Target, low molecular weight protein arginine phosphatase: MRILFVCTGNTCRSPMAAALMRRELDKRGAGNIIIDSAGLAAFGQPASPNAVAAIEELGGGYSQILKEHKSSTVTREMLEQSDIIAVMSDSHAKAVIELGADPERVRVLAGDGNGIADPFSGDINVYRQTRDQLEKAVRDLADDVIKNEE

Starting nanobody binder, numbered sequentially: QVQLQESGGGLVQAGGSLRLTCALSERTSNILALGWFRQPPGKEREFVASLLLEIGFIHYTDSVKGRFTISRDNAENTLYLQMNSLKTEDTAVYYCAADARSEYDPGGREVYWGQGTQVTVSS

Predicted starting complex, target first:
Amino acid sequence: MRILFVCTGNTCRSPMAAALMRRELDKRGAGNIIIDSAGLAAFGQPASPNAVAAIEELGGGYSQILKEHKSSTVTREMLEQSDIIAVMSDSHAKAVIELGADPERVRVLAGDGNGIADPFSGDINVYRQTRDQLEKAVRDLADDVIKNEE
Amino acid sequence: QVQLQESGGGLVQAGGSLRLTCALSERTSNILALGWFRQPPGKEREFVASLLLEIGFIHYTDSVKGRFTISRDNAENTLYLQMNSLKTEDTAVYYCAADARSEYDPGGREVYWGQGTQVTVSS
Repeated sequence: MRILFVCTGNTCRSPMAAALMRRELDKRGAGNIIIDSAGLAAFGQPASPNAVAAIEELGGGYSQILKEHKSSTVTREMLEQSDIIAVMSDSHAKAVIELGADPERVRVLAGDGNGIADPFSGDINVYRQTRDQLEKAVRDLADDVIKNEE
Repeated sequence: QVQLQESGGGLVQAGGSLRLTCALSERTSNILALGWFRQPPGKEREFVASLLLEIGFIHYTDSVKGRFTISRDNAENTLYLQMNSLKTEDTAVYYCAADARSEYDPGGREVYWGQGTQVTVSS
């Protein structure tokens, strides 16, 4: 099984979600699930330093995923290879479907309402809020994924 | 290999306009996305605007939304950034960039950067 997290730039929300999902699935013993992230338009940039810091606060070494991260533009092949395409908002969902994603594979991560807020230009506290939203959404996604693996 | 060359920078008063141009080499068939970045004095390079070519998805950083317009001319193989209502905070070296599939490494990606063009906005 392959899960792809998509946001716009692939420097904040989607690489954080990927790290948090890896952490959650490791806790559940589901190490065979492949996790990746991409952006709607990305240019090989590293993850935001505040994204790295926010994940590092959780410990367990999962911030290393972000420290090694380079942003990557989503492709049709990535969408076709993915069993689940997890996006941050309805507009991201529309964009990946227009790019060729199967709508039945697309999941909009539901934070506390209208998707996952973009922390861009925010300080560490804004990134912590985004992390907490993503952690909750990732836990819910992991519940769905593990139930469907039987 | 994709080569990118920016032009159209210069000195302009606040409230003015500039149009940046990025000429792309003829070898551009594998480009996934085009974008503009800027590096303000003493700061790291930051995102300005992008265009996902396949579906025409456009994104702007919040500070330029409503003032800047990214566009492309396929016939001329050219990317544009129309910058209106310029502010002193827009002073930076502006770079165009292309995210492309590698021609040499299957499944690989390459990002190509221009040399940059200086934009200076005076008060």

Structures and outcomes alike are computed, so each verdict comes from a modelled interface rather than a measurement.

## Step 1: A98I

Is A98I expected to weaken the interaction between binder and target?

Prediction: Yes, severely. The binder's Ala98, in CDR3, only grazes target Phe43. With isoleucine, the binder can no longer be placed reliably, perhaps because the branched side chain disturbs the base of the loop. The starting design remains the template, the best design so far.

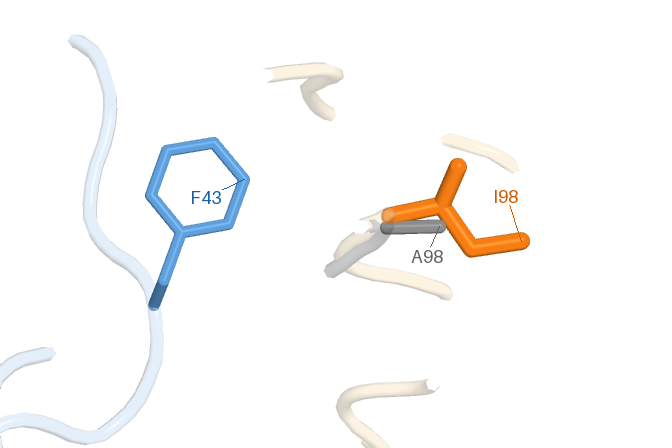
A98I overlaid on the earlier pose near target Phe43, with the old side chain gray, the new one orange and the target blue. Throughout, dashed lines are the polar contacts of just the one model drawn; the text counts only contacts that most of the models share.

## Step 2: A33V

Is modelled binding better after A33V, or not?

Prediction: It is much worse. In CDR1, Ala33 rests against target Ala41 and Phe43. Valine keeps both and reaches target Thr73, but the binder shifts: its Leu32 leaves target Thr75, and its Arg109 loses a hydrogen bond to target Ser72. Branching so near the backbone may fit poorly here. The template stays.

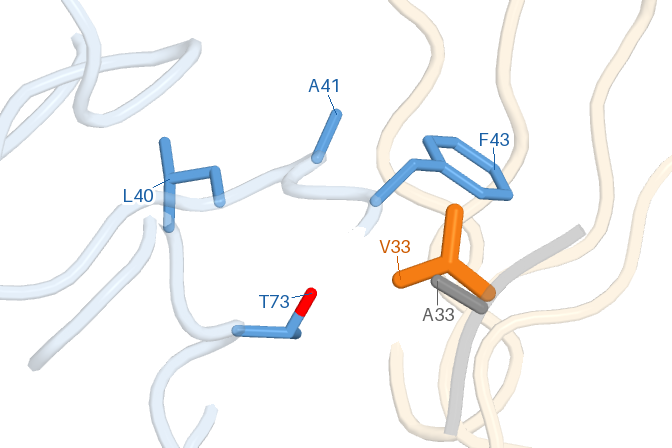
A33V beside target Leu40, Ala41, Phe43 and Thr73.

## Step 3: F57L+D99G

Is the nanobody predicted to bind better with F57L+D99G?

Prediction: No, far worse. In CDR2, Phe57 spans target Thr8, Leu40 and Ala95, whereas leucine reaches only Leu40. In CDR3, Asp99 lies against target Phe43 and hydrogen-bonds to target Thr73, while glycine loses the bond and most of the packing. Either loss could be responsible, and neither mutation is kept.

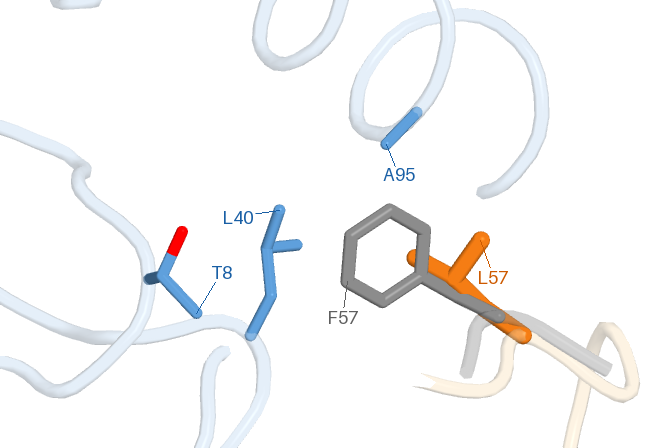
F57L with target Thr8, Leu40 and Ala95.

## Step 4: L52I

Is it correct to say that the L52I variant outperforms the template?

Prediction: No, it underperforms badly. Leu52 in CDR2 only brushes target Leu40, Thr73 and Leu99, yet its isomer leaves the binder without a dependable pose. Such light contacts do not explain so large an effect. Leucine stays.

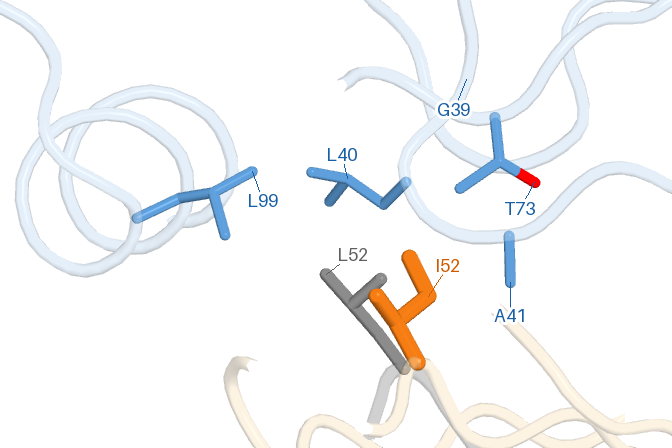
L52I overlaid on the earlier pose, with target Gly39, Leu40, Ala41, Thr73 and Leu99.

## Step 5: D99N+R109Q

Does D99N+R109Q weaken the modelled interaction?

Prediction: No, the interaction tightens. In CDR3, Asn99 keeps aspartate's contacts with target Phe43 and Thr73 and adds a hydrogen bond to the backbone of target Ala42. Unlike a carboxylate, its amide can donate a hydrogen bond, which may suit this target loop.

The binder's Gln109 retains arginine's bond to the backbone of target Thr73, but lies against target Ser72 instead of hydrogen-bonding to it. Neither mutation can be credited alone, and both enter the template.

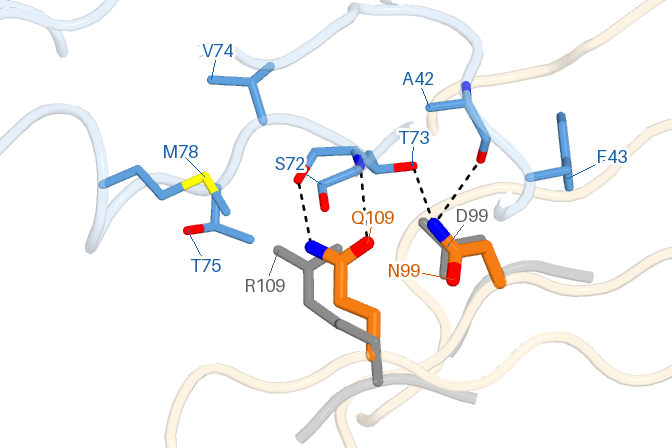
D99N+R109Q with target residues including Ala42, Phe43, Ser72 and Thr73.

## Step 6: A33N

Is computed binding better after A33N, or not?

Prediction: Better, yes. In the current template, the binder's Ala33 contacts only target Phe43. Asparagine preserves that contact and hydrogen-bonds to target Thr73 and the backbone of target Leu40. Bridging two target loops plausibly explains the gain, and Asn33 joins the template.

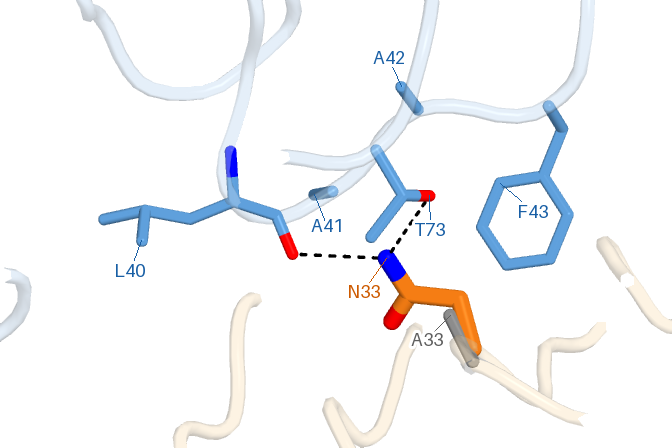
A33N among target Leu40, Ala41, Ala42, Phe43 and Thr73.

## Step 7: L34V+H59K

Is the nanobody expected to bind better with L34V+H59K?

Prediction: No, about the same. CDR1 position 34 skims target Phe43 with either side chain. In CDR2, lysine covers target Thr8 and Ala41 as His59 does, possibly using its long hydrocarbon stem. The binder's Phe57 also picks up target Thr8, without a net benefit. The template is unchanged.

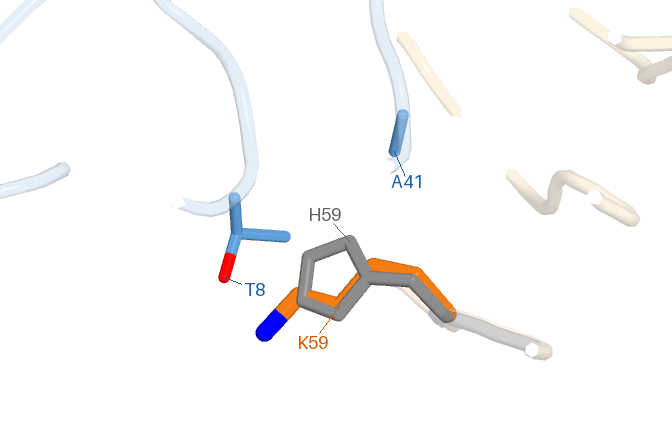
H59K beside target Thr8 and Ala41.

## Step 8: N33W

Can we say that the N33W variant outperforms the template?

Prediction: No, it falls far short. The binder's Asn33 fits among target Leu40, Phe43 and Thr73, and with tryptophan no trustworthy pose emerges. The double ring is probably too large for that space. Asparagine stays.

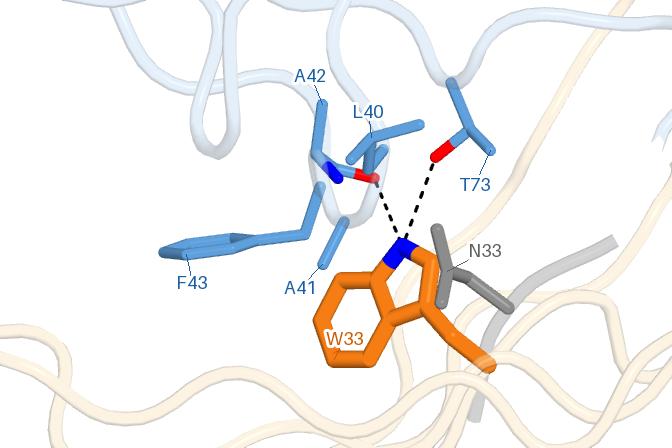
N33W with target Leu40, Ala41, Ala42, Phe43 and Thr73.

## Step 9: S50T+R101S

Does S50T+R101S weaken the computed interaction?

Prediction: Yes, greatly. Ser50 in CDR2 touches target Phe43, and threonine adds target Ala41. Nearby, binder Asn33 gains that same alanine, binder His59 loses it, and binder Leu52 gains target Leu99. In CDR3, replacing Arg101 removes a salt bridge to target Glu77 and leaves no lasting contact. Crowding or the lost charge pair could be responsible, and both mutations are dropped.

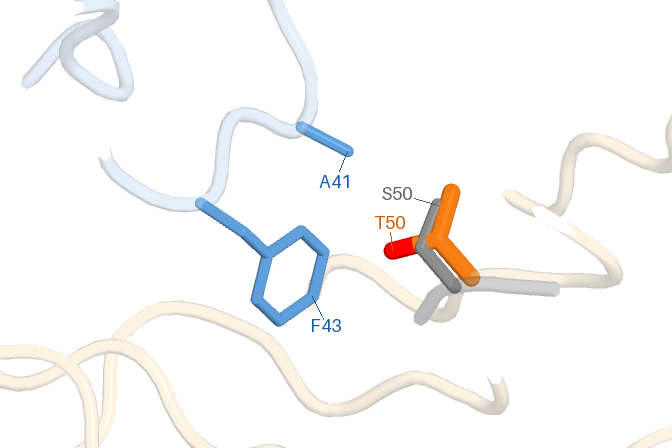
S50T beside target Ala41 and Phe43.

## Step 10: E54D

Is predicted binding better after E54D, or not?

Prediction: No better, essentially unchanged. Glu54 in CDR2 forms a salt bridge with target Arg76 and leans on target Leu99. Aspartate does both despite being one carbon shorter, suggesting some slack in the reach required. The template keeps glutamate.

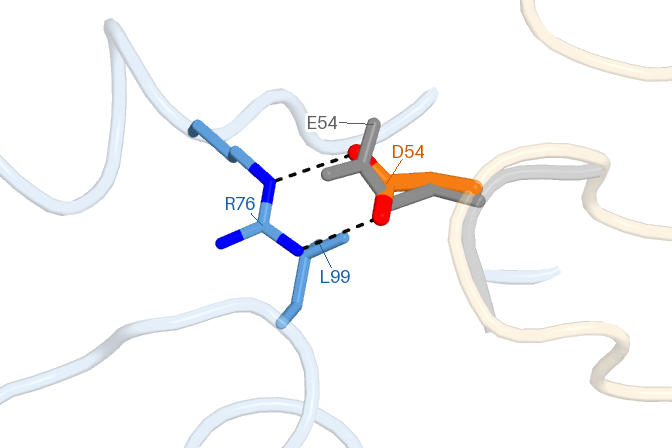
E54D with target Arg76 and Leu99.

## Step 11: L32I+R101N

Does the modelled nanobody bind better with L32I+R101N?

Prediction: No, much the same. Leu32 in CDR1 contacts target Thr73 and Thr75, while isoleucine keeps only Thr73. Binder Asn101 gives up the salt bridge to target Glu77 and just grazes Thr75, and binder Ser50 gains target Ala41. The bridge thus looks dispensable, which casts suspicion on S50T in step 9. The template stays.

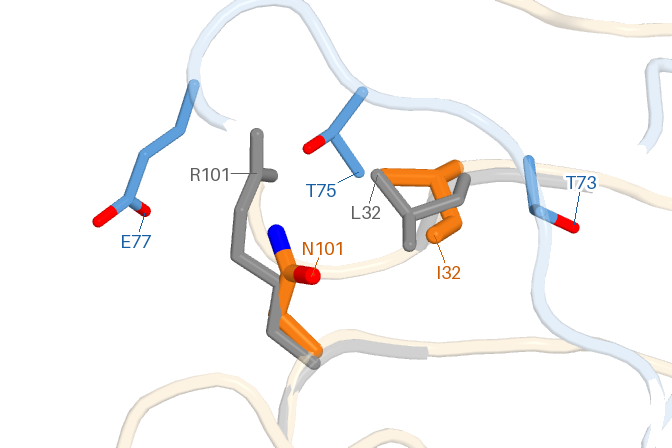
L32I+R101N with target Thr73, Thr75 and Glu77.

## Step 12: N33V+E54D

Is it correct that the N33V+E54D variant outperforms the template?

Prediction: No, it does far worse. The binder's placement becomes uncertain. Since E54D alone is tolerated, N33V is the likely cause: valine cannot make asparagine's hydrogen bonds to target Leu40 and Thr73, and it also fares badly in step 2. Neither mutation is kept.

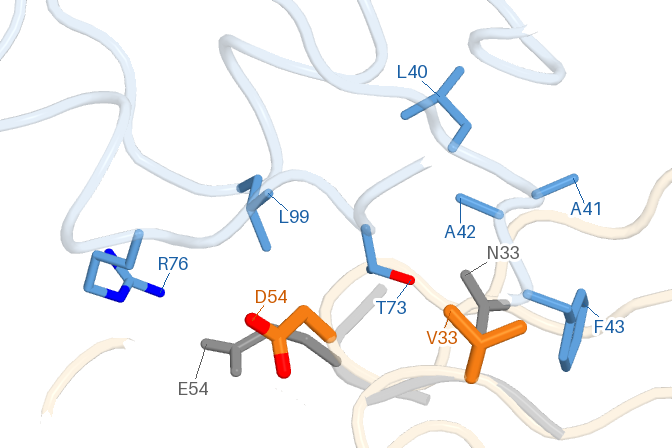
N33V+E54D overlaid on the earlier pose, with target residues including Leu40, Phe43, Thr73, Arg76 and Leu99.

## Step 13: N33L+H59V

Is N33L+H59V expected to weaken the interaction?

Prediction: No, it is essentially unaffected. Binder Leu33 trades asparagine's hydrogen bonds for packing across target Ala41, Ala42 and Phe43, while binder Val59 keeps histidine's contacts with target Thr8 and Ala41. Target Phe43 gains binder Phe47 as a neighbour and loses binder Asn99.

Nonpolar contact may therefore substitute for hydrogen bonding at position 33, though H59V could contribute. Leucine branches farther from the backbone than valine, which may let it fit. The template stands.

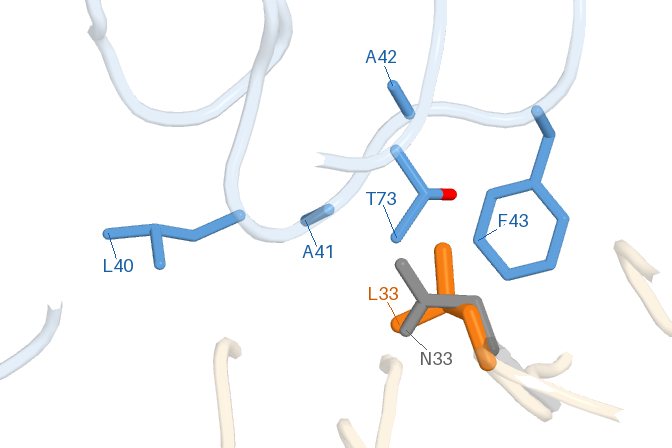
N33L among target Leu40, Ala41, Ala42, Phe43 and Thr73.

## Step 14: L32N+L52E

Is modelled binding better after L32N+L52E, or not?

Prediction: It is far worse. Binder Leu32 normally covers target Thr73 and Thr75, and binder Leu52 lightly meets target Leu40 and Thr73. With both made polar, no reliable pose is found. Lost nonpolar contact or a partly buried charge could explain it, but the two mutations cannot be separated. Both leucines stay.

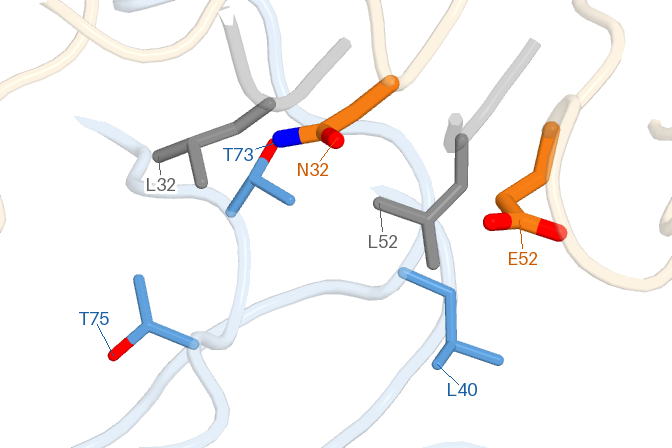
L32N+L52E with target Leu40, Thr73 and Thr75.

## Step 15: V111I

Is the nanobody predicted to bind better with V111I?

Prediction: No, about equally well. Val111 in CDR3 sits against target Phe43, and isoleucine also reaches target Gly44. There seems to be room for the extra carbon but little reward, so the template keeps valine.

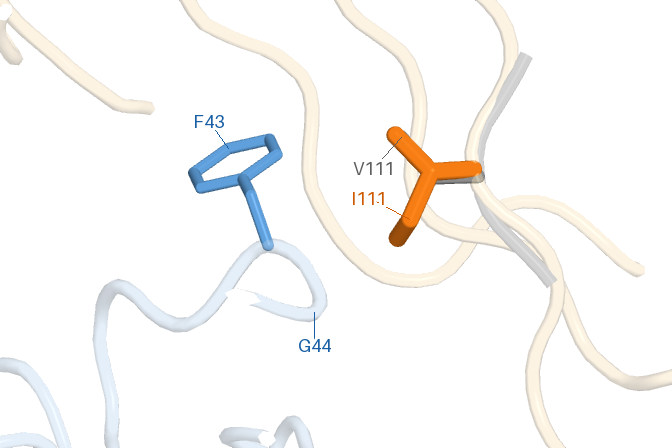
V111I beside target Phe43 and Gly44.

## Step 16: G107S

Can we say that the G107S variant outperforms the template?

Prediction: No, the two are on par. Neither glycine nor serine at this CDR3 position makes a persistent contact with the target, which probably explains the indifference. Glycine stays.

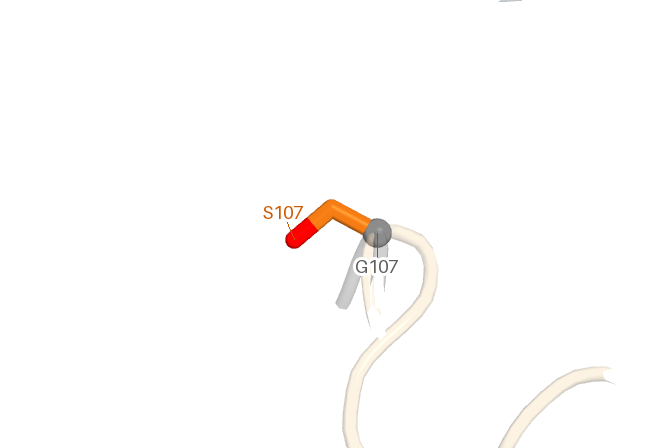
G107S, with no target residue near enough to draw.

## Step 17: L34I+S50T

Does L34I+S50T weaken the modelled interaction?

Prediction: Yes, sharply. Binder Ser50 rests on target Phe43 and binder Leu34 scarcely reaches it, while the variant cannot be positioned with confidence. Position 34 accepts valine in step 7, and both variants carrying S50T do badly, so threonine is the stronger suspect, although it is never tested alone. The template stays.

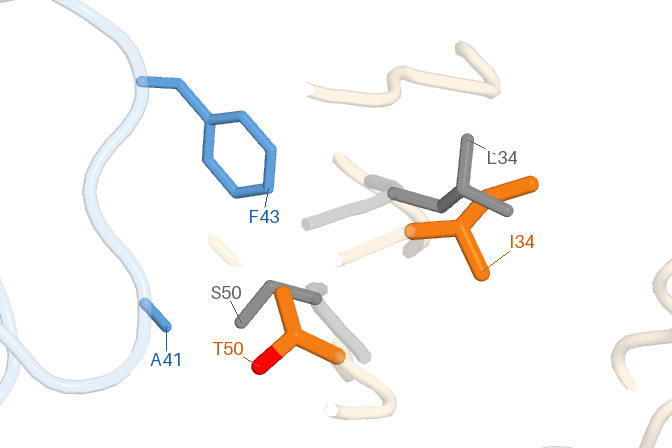
L34I+S50T with target Ala41 and Phe43.

## What this target wants

The best design carries A33N+D99N+R109Q and is predicted to bind far better than the start, with a confidently modelled interface: QVQLQESGGGLVQAGGSLRLTCALSERTSNILNLGWFRQPPGKEREFVASLLLEIGFIHYTDSVKGRFTISRDNAENTLYLQMNSLKTEDTAVYYCAANARSEYDPGGQEVYWGQGTQVTVSS

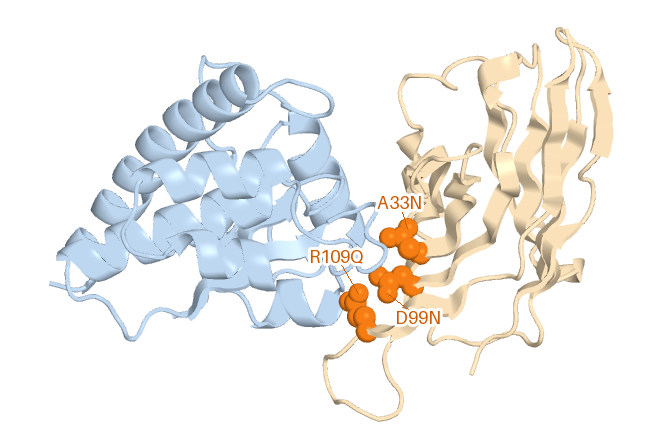
The final complex, with the target pale blue, the binder pale orange and the mutated side chains as orange spheres.

The predictions favor a binder that surrounds target Phe43, here using Asn33, Phe37, Ser50, Ala97, Asn99 and Val111, and offers neutral amides to the neighbouring loops. Binder Asn33 and Asn99 link target Thr73 to the backbones of target Leu40 and Ala42, respectively, while binder Gln109 holds the Thr73 backbone. Only the benefit of Asn33 is isolated, and leucine there performs comparably alongside H59V.

Around this centre, the favored design has nonpolar side chains at binder positions 32, 52, 55 and 57, with Ile55 lying along the target helix at Ala95, Glu98 and Leu99. Either acidic residue at binder position 54 pairs with target Arg76. Binder positions 59, 107 and 111 tolerate the substitutions tried, and the salt bridge from Arg101 appears optional.

In the binder, the predictions argue against valine or tryptophan at 33, isoleucine at 52 or 98, probably threonine at 50, and the pairs F57L+D99G and L32N+L52E. Even a residue that hardly meets the target may need to keep its shape.